# Side-chain changes in a nanobody designed against a bacterial toxin

The target is the toxin component of a toxin-antitoxin system from the Rhizobium/Agrobacterium group.

Target sequence: MTEKKVAHYPLEDVFACIDEDDVRATYTAYDGADDLGIETLDEMCEVIRKLTSGDLHKSMTTHADDTIWQDVYRPFIDATTQAYIKLTITNGLLIVSFKEK

Starting nanobody, numbered sequentially along the chain: DVQLVESGGGVVQPGGSLRLSCVASGYTFSDYSFGWYRQAPGKEREKVAHISISGKTNYADSAKGRFTISRDESKNTVYLQMNSLRPEDTAAYYCRAVIPYLDKEYWGQGTLVTVSS

Folding the sequences together gives this model.
Amino acid sequence: MTEKKVAHYPLEDVFACIDEDDVRATYTAYDGADDLGIETLDEMCEVIRKLTSGDLHKSMTTHADDTIWQDVYRPFIDATTQAYIKLTITNGLLIVSFKEK
Amino acid sequence: DVQLVESGGGVVQPGGSLRLSCVASGYTFSDYSFGWYRQAPGKEREKVAHISISGKTNYADSAKGRFTISRDESKNTVYLQMNSLRPEDTAAYYCRAVIPYLDKEYWGQGTLVTVSS
């Protein structure tokens, strides 16, 4: 597992996936988003659309395959709530995690 | 498929309380998250409260501290307890059920709440 402090997938590529409706999410991401009151994939995408490079926490490879990168963002989604959002681009955008930090 | 029936709306004075009920008929009530939404005349529908599958609650700023969402698995019912009601709470209130990972949503017919002196 390798880490870096810059996004592996530029946000413009993430946004392009959303624009093309080429997005899916894990069950874990759906469950975590639900606990935040974010009920659908489209609602998760609305949050992701507002990400900036300043929201990036880190990028890391998966344990199982160190050629696959995942970008972790920790944006504030309202005045008091910070999210933890893990993204990868693999045949479209995959929302790997979406939960309260 | 789930069907949602709201009840408990009515006319109440400012400062009063109402409890809305949303009875869900259908299989697997525990697979749904639920929300209460409201729409005042001439305004867009807005989320008021949400309760997740795990029971975690979330509220719009306008509802925090005054409204409480809850779910009763044994009665397949979702509630919205509304306290300290204000004229600006006047709206049609709608129950929404969602299966998050399927992006399937269901709406009730609404129940009218009027807060006036």

All structures and outcomes here are computed, so each verdict reflects a predicted interface and not a laboratory measurement.

## CDR3 and the target's acidic side chains

The first trial, P100Y in CDR3, is predicted to be deleterious. The proline rests against target D34, whereas the tyrosine also reaches target Y30 and hydrogen-bonds to D31. Meanwhile, binder Y101 loses its packing on target Y30, and binder D103 on T40. The large ring may gain its contacts at its neighbours' expense.

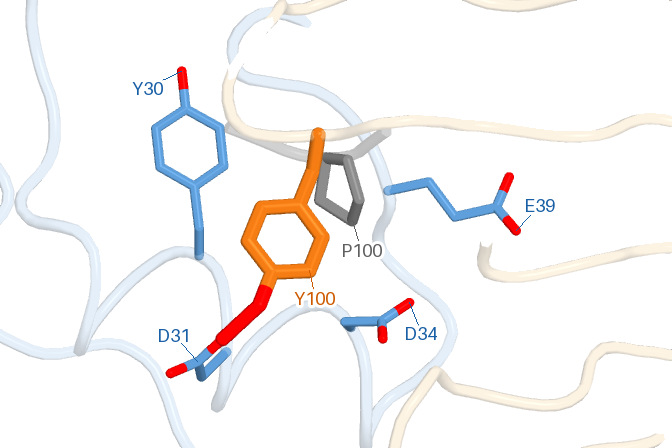
P100Y with target Y30, D31, D34 and E39, showing the old side chain in gray, the new one in orange and target residues in blue. These views use one predicted model apiece and draw its polar contacts as dashes; only those that persist from model to model count as bonds in the text.

R96N, also in CDR3, scores far below the starting design. The arginine forms salt bridges with target E39 and E43, and with a short, uncharged asparagine in its place, the complex cannot be modelled reliably. A positive charge that reaches these glutamates probably helps to position the nanobody.

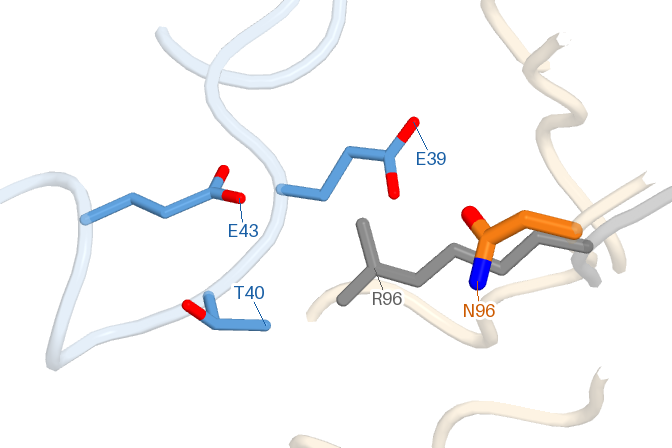
R96N with target E39, T40 and E43.

Y101R is predicted to be beneficial. The tyrosine lies against target Y27 and Y30. Arginine keeps the Y27 contact and adds a salt bridge to D31, while binder D103 takes up packing on Y30. Arginine plausibly suits this stretch of helix because it can both lie along an aromatic ring and pair with a carboxylate. This variant becomes the current lead.

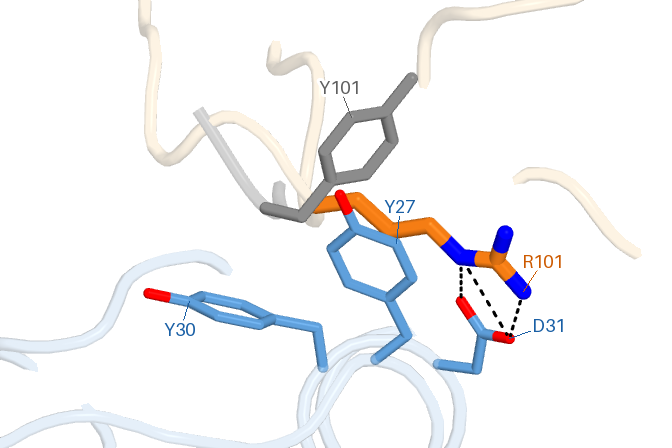
Y101R with target Y27, Y30 and D31.

## Around target D31 and the E39 loop

In CDR2, I53R scores below the current lead. Both residues hydrogen-bond to target D34 through their backbone, and arginine adds a salt bridge to D31, so the contacts alone do not explain the decline. Because binder R101 already pairs with D31, a second cation there may offer little in return for burying more charge.

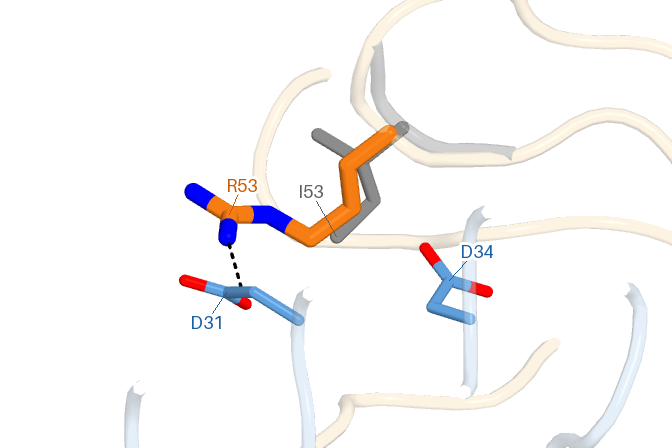
I53R with target D31 and D34.

The CDR3 mutation V98R is predicted to be harmful. Valine packs against target E39, as does arginine, which also hydrogen-bonds to its backbone. However, binder R96 loses its packing on E39 and its salt bridge to E43, and binder N58 shifts its hydrogen bond from the backbone of target D35 to that of G37. Neighbouring arginines may crowd and repel each other here.

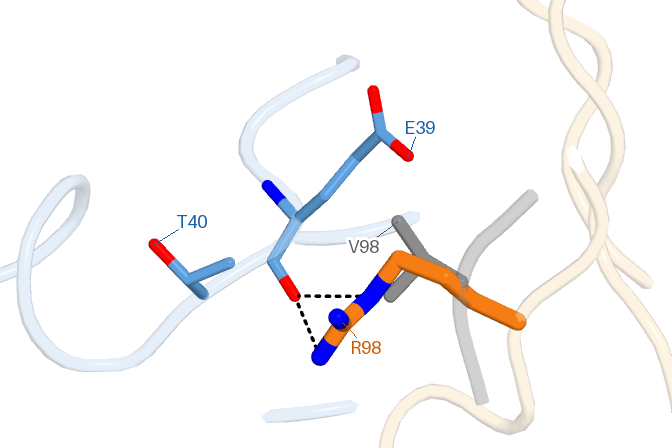
V98R with target E39 and T40.

R96Y also scores below the current lead. Tyrosine packs on target E39 and hydrogen-bonds to it, but cannot reproduce the arginine's salt bridges to E39 and E43. Together with R96N, this suggests that a neutral polar group is a poor substitute for charge at this position.

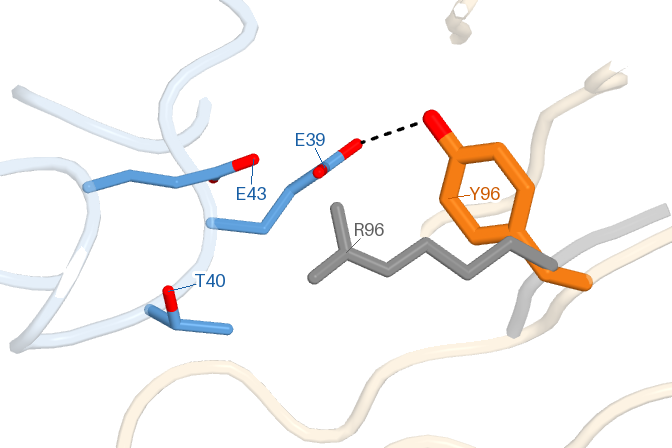
R96Y with target E39, T40 and E43.

V98I is predicted to be neutral. Isoleucine, larger by a methylene group, leans on target E39 just as valine does. Framework Y37 of the binder gains packing on E39, while binder R96 loses it and binder D103 slips off target T40. These changes may cancel, and the current lead keeps its valine.

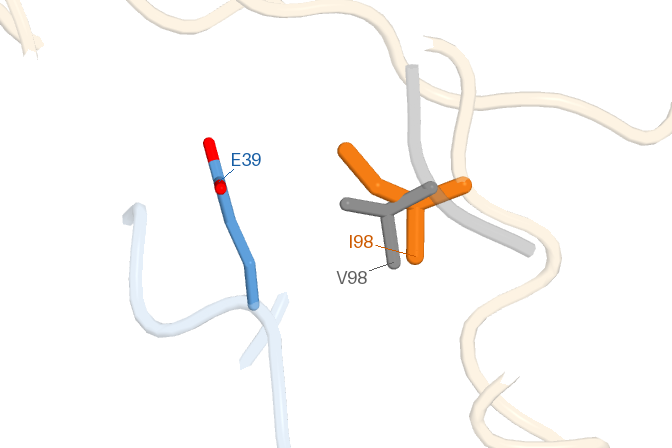
V98I with target E39.

With R96K, the design scores above the current lead and replaces it. Lysine keeps the salt bridge to target E39 but gives up the arginine's packing there and its bridge to E43. Binder K47 also loses its salt bridge to E39. These losses do not account for an improvement, although a slimmer cation may fit more easily. The design now carries Y101R/R96K.

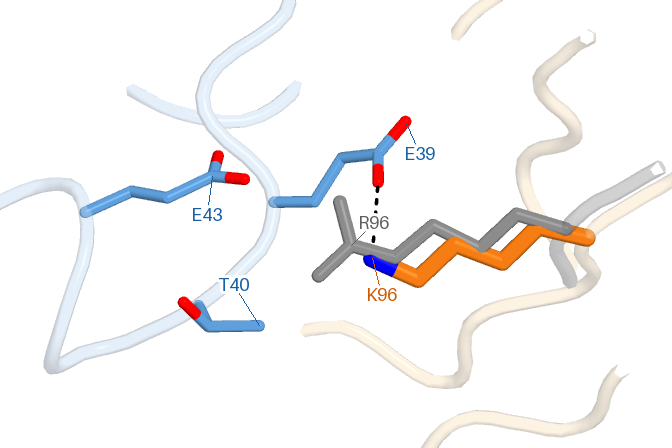
R96K with target E39, T40 and E43.

## The surface facing target D34 to E39

S52N in CDR2 is predicted to be strongly deleterious. Serine sits against target D34 and D35 and hydrogen-bonds to D35. Asparagine keeps only the hydrogen bond, and the neighbouring bonds from binder I53 to D34 and binder S54 to D35 disappear. Even this modest increase in size seems to push the loop off the helix, and salt bridges gained elsewhere do not compensate.

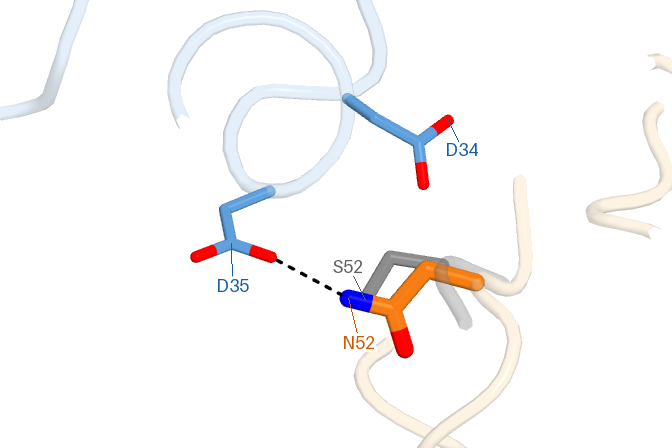
S52N with target D34 and D35.

H50R, at the base of CDR2, scores far below the current lead. Histidine hydrogen-bonds to the side chain and backbone of target D34 and packs on D34, G37 and E39. Arginine retains much of this and forms salt bridges with D34 and E39. However, binder E105 now lies close to the like-charged E39, binder K47 loses its bridge to target E43, and binder D103 comes away from target Y30. The longer side chain probably distorts a site that the compact ring fits well.

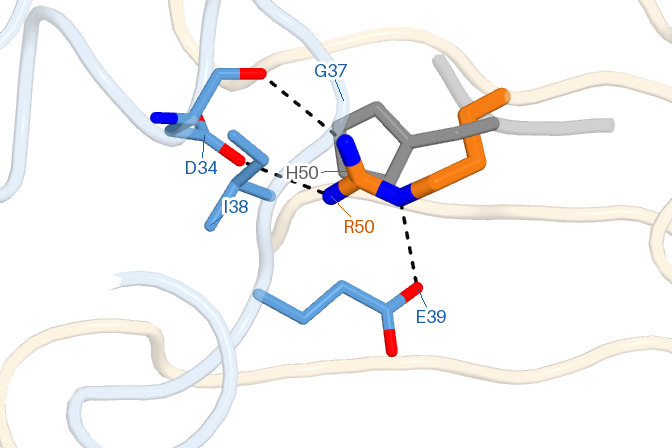
H50R with target D34, G37, I38 and E39.

F34W in the binder's CDR1 is predicted to be harmless, with no advantage. Phenylalanine and tryptophan each make only a glancing contact with target E39. This position usually points into the nanobody core, which may be why the larger ring matters little. The mutation is not carried forward.

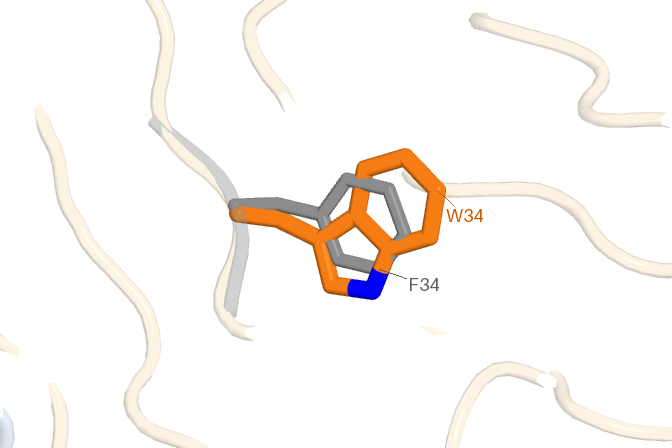
F34W, with no target residue near enough to be drawn.

V98I, now made alongside K96, is predicted to be helpful. Isoleucine again packs on target E39 as valine does, and binder K47 recovers its salt bridge to that glutamate. The mutation is neutral beside R96, so the slimmer lysine may leave space that isoleucine can usefully fill. The current lead becomes Y101R/R96K/V98I.

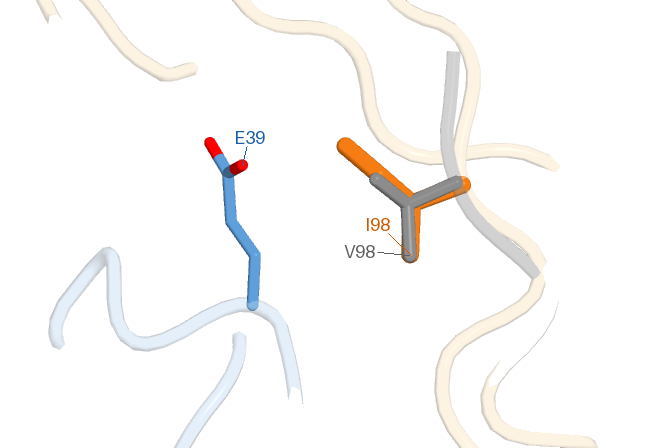
V98I with target E39.

## CDR loops along the target helix

R101P scores far below the current lead. Proline still touches target Y27, but the arginine's salt bridge to D31 is gone, and binder Y37 and K47 no longer pack on target E39. Tyrosine also lacks that bridge, so the size of the drop may additionally reflect proline's restriction of the CDR3 backbone.

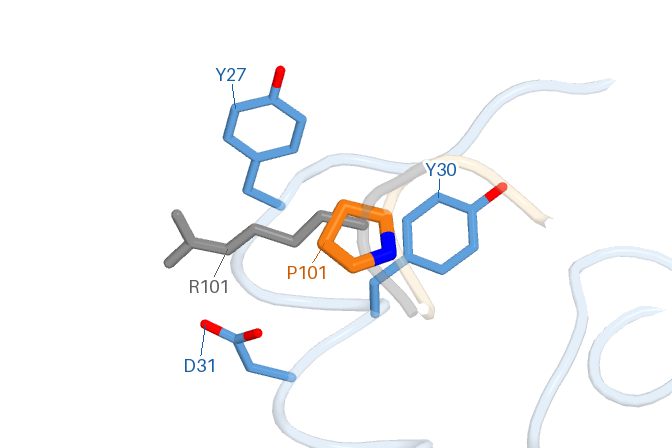
R101P with target Y27, Y30 and D31.

In CDR1, S33Y is predicted to be severely harmful. The serine hydrogen-bonds to target D34, whereas the tyrosine variant has no dependable binding orientation in the model. Tyrosine also carries a hydroxyl, but holds it much farther from the backbone, on a ring that probably has no room here.

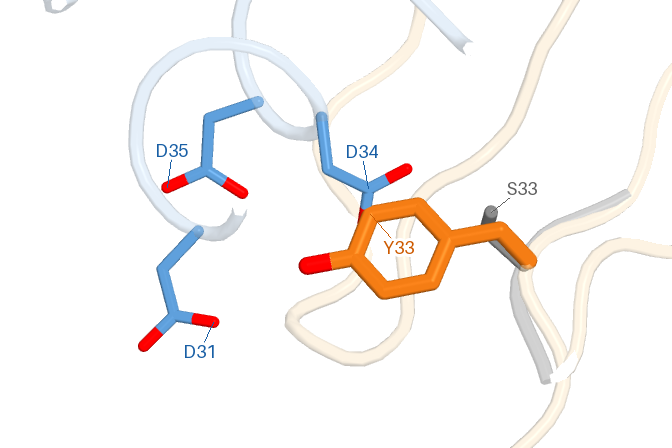
S33Y laid onto the earlier design's pose, with target D31, D34 and D35.

P100L scores level with the current lead and is not retained. Where proline contacts only target D34, leucine also reaches Y30, A33, E39 and T40. In exchange, binder R101 loses its salt bridge to target D31, and binder D103 loses its contacts with target Y30 and L41. As with P100Y, broader contact at this position appears to unsettle the rest of CDR3.

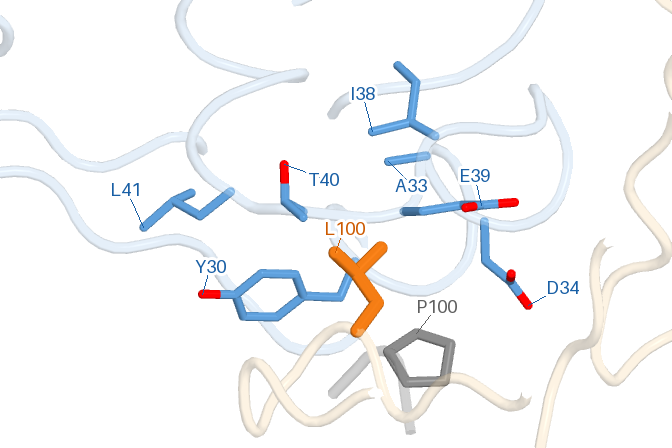
P100L with target Y30, A33, D34, E39, T40 and L41.

S52N, repeated in the design that now has I98, is again predicted to be strongly deleterious. Asparagine keeps the hydrogen bond to target D35 but loses the serine's packing on D34 and D35. Binder I53 and S54 again lose their hydrogen bonds, and binder K56 lifts off D35. The recurrence supports a local size limit within CDR2.

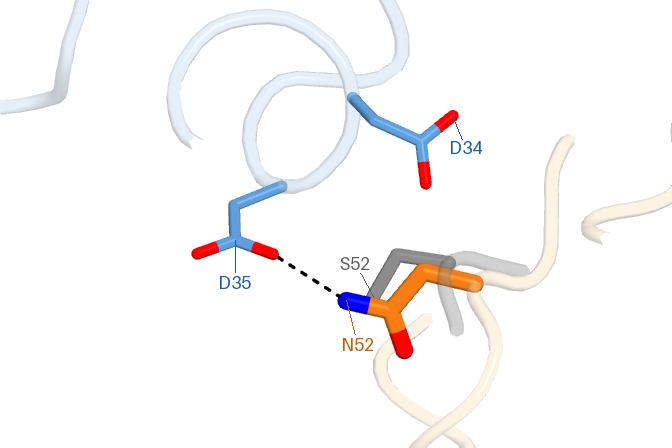
S52N with target D34 and D35.

The CDR3 mutation D103A is predicted to be harmful. Aspartate packs against target Y30 and hydrogen-bonds to the backbone of L41, while alanine makes no persistent contact. An acidic residue can apparently be useful against this acidic surface when its partner is a backbone group.

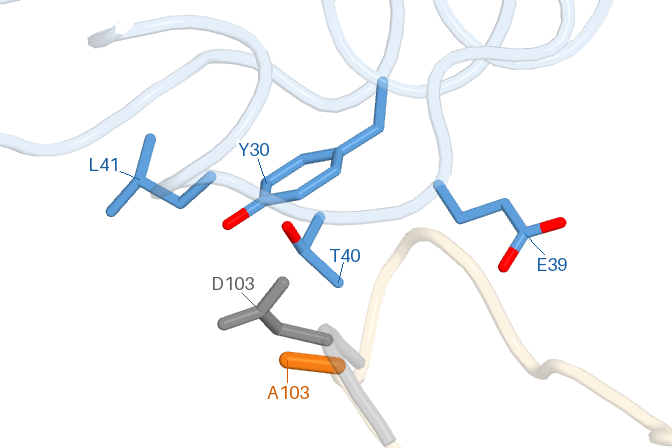
D103A with target Y30, T40 and L41.

R101K scores below the current lead. Lysine packs on target Y27 and Y30 but does not form the arginine's salt bridge to D31, and binder D103 loses its packing on Y30. Charge alone therefore seems insufficient, and the reach and flat shape of the guanidinium group probably matter.

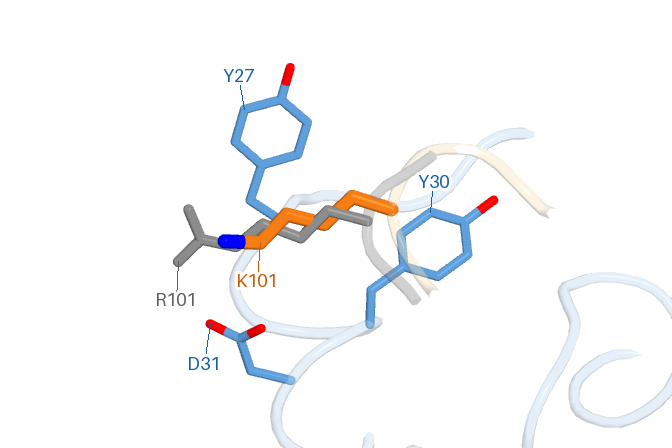
R101K with target Y27, Y30 and D31.

S33K is predicted to be highly deleterious. Serine's hydrogen bond to target D34 gives way to a complex that cannot be placed with confidence. Although lysine could in principle pair with the aspartate, its similarity in outcome to tyrosine suggests that this site needs a small side chain.

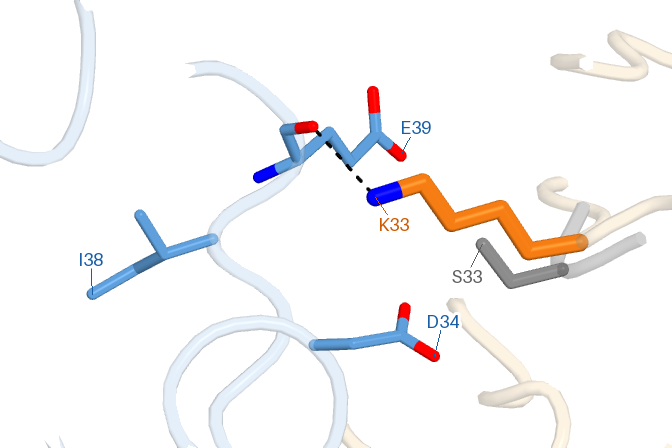
S33K with target D34, I38 and E39.

## What the target asks of a binder

The best design carries R96K/V98I/Y101R, scores far above the starting nanobody and has a confidently predicted interface.

Final sequence: DVQLVESGGGVVQPGGSLRLSCVASGYTFSDYSFGWYRQAPGKEREKVAHISISGKTNYADSAKGRFTISRDESKNTVYLQMNSLRPEDTAAYYCKAIIPRLDKEYWGQGTLVTVSS

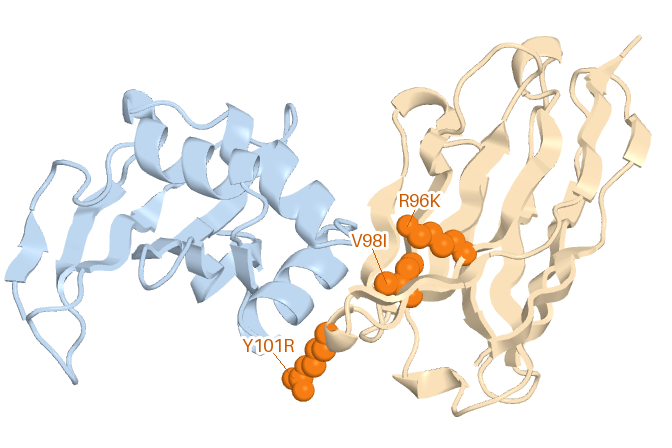
The final complex, with the target in pale blue, the binder in pale orange and side chains that differ from the start as orange spheres.

Against target D34 and D35, the predictions favor compact hydrogen-bonding residues: serine at binder positions 33 and 52 and histidine at 50. Binder S54, N58 and the backbone of I53 extend this network.

Around target E39, they favor a cation at binder position 96, preferably lysine, with isoleucine beside it at 98. Framework Y37 and K47 of the binder also contact this glutamate, although neither is varied here.

Near target Y27, Y30 and D31, they favor arginine at binder position 101, which combines packing with a salt bridge, and aspartate at 103, which reaches the backbone of target L41. Binder position 100 accepts proline or leucine.

The predictions argue against larger side chains at binder positions 33 and 52, an uncharged residue at 96, tyrosine at 100, proline or lysine at 101, and alanine at 103. They also argue against adding positive charge simply because the target is acidic. Arginine at 50, 53 or 98 makes new polar contacts yet scores lower, so a cation is expected to help only where it fits among the contacts already present.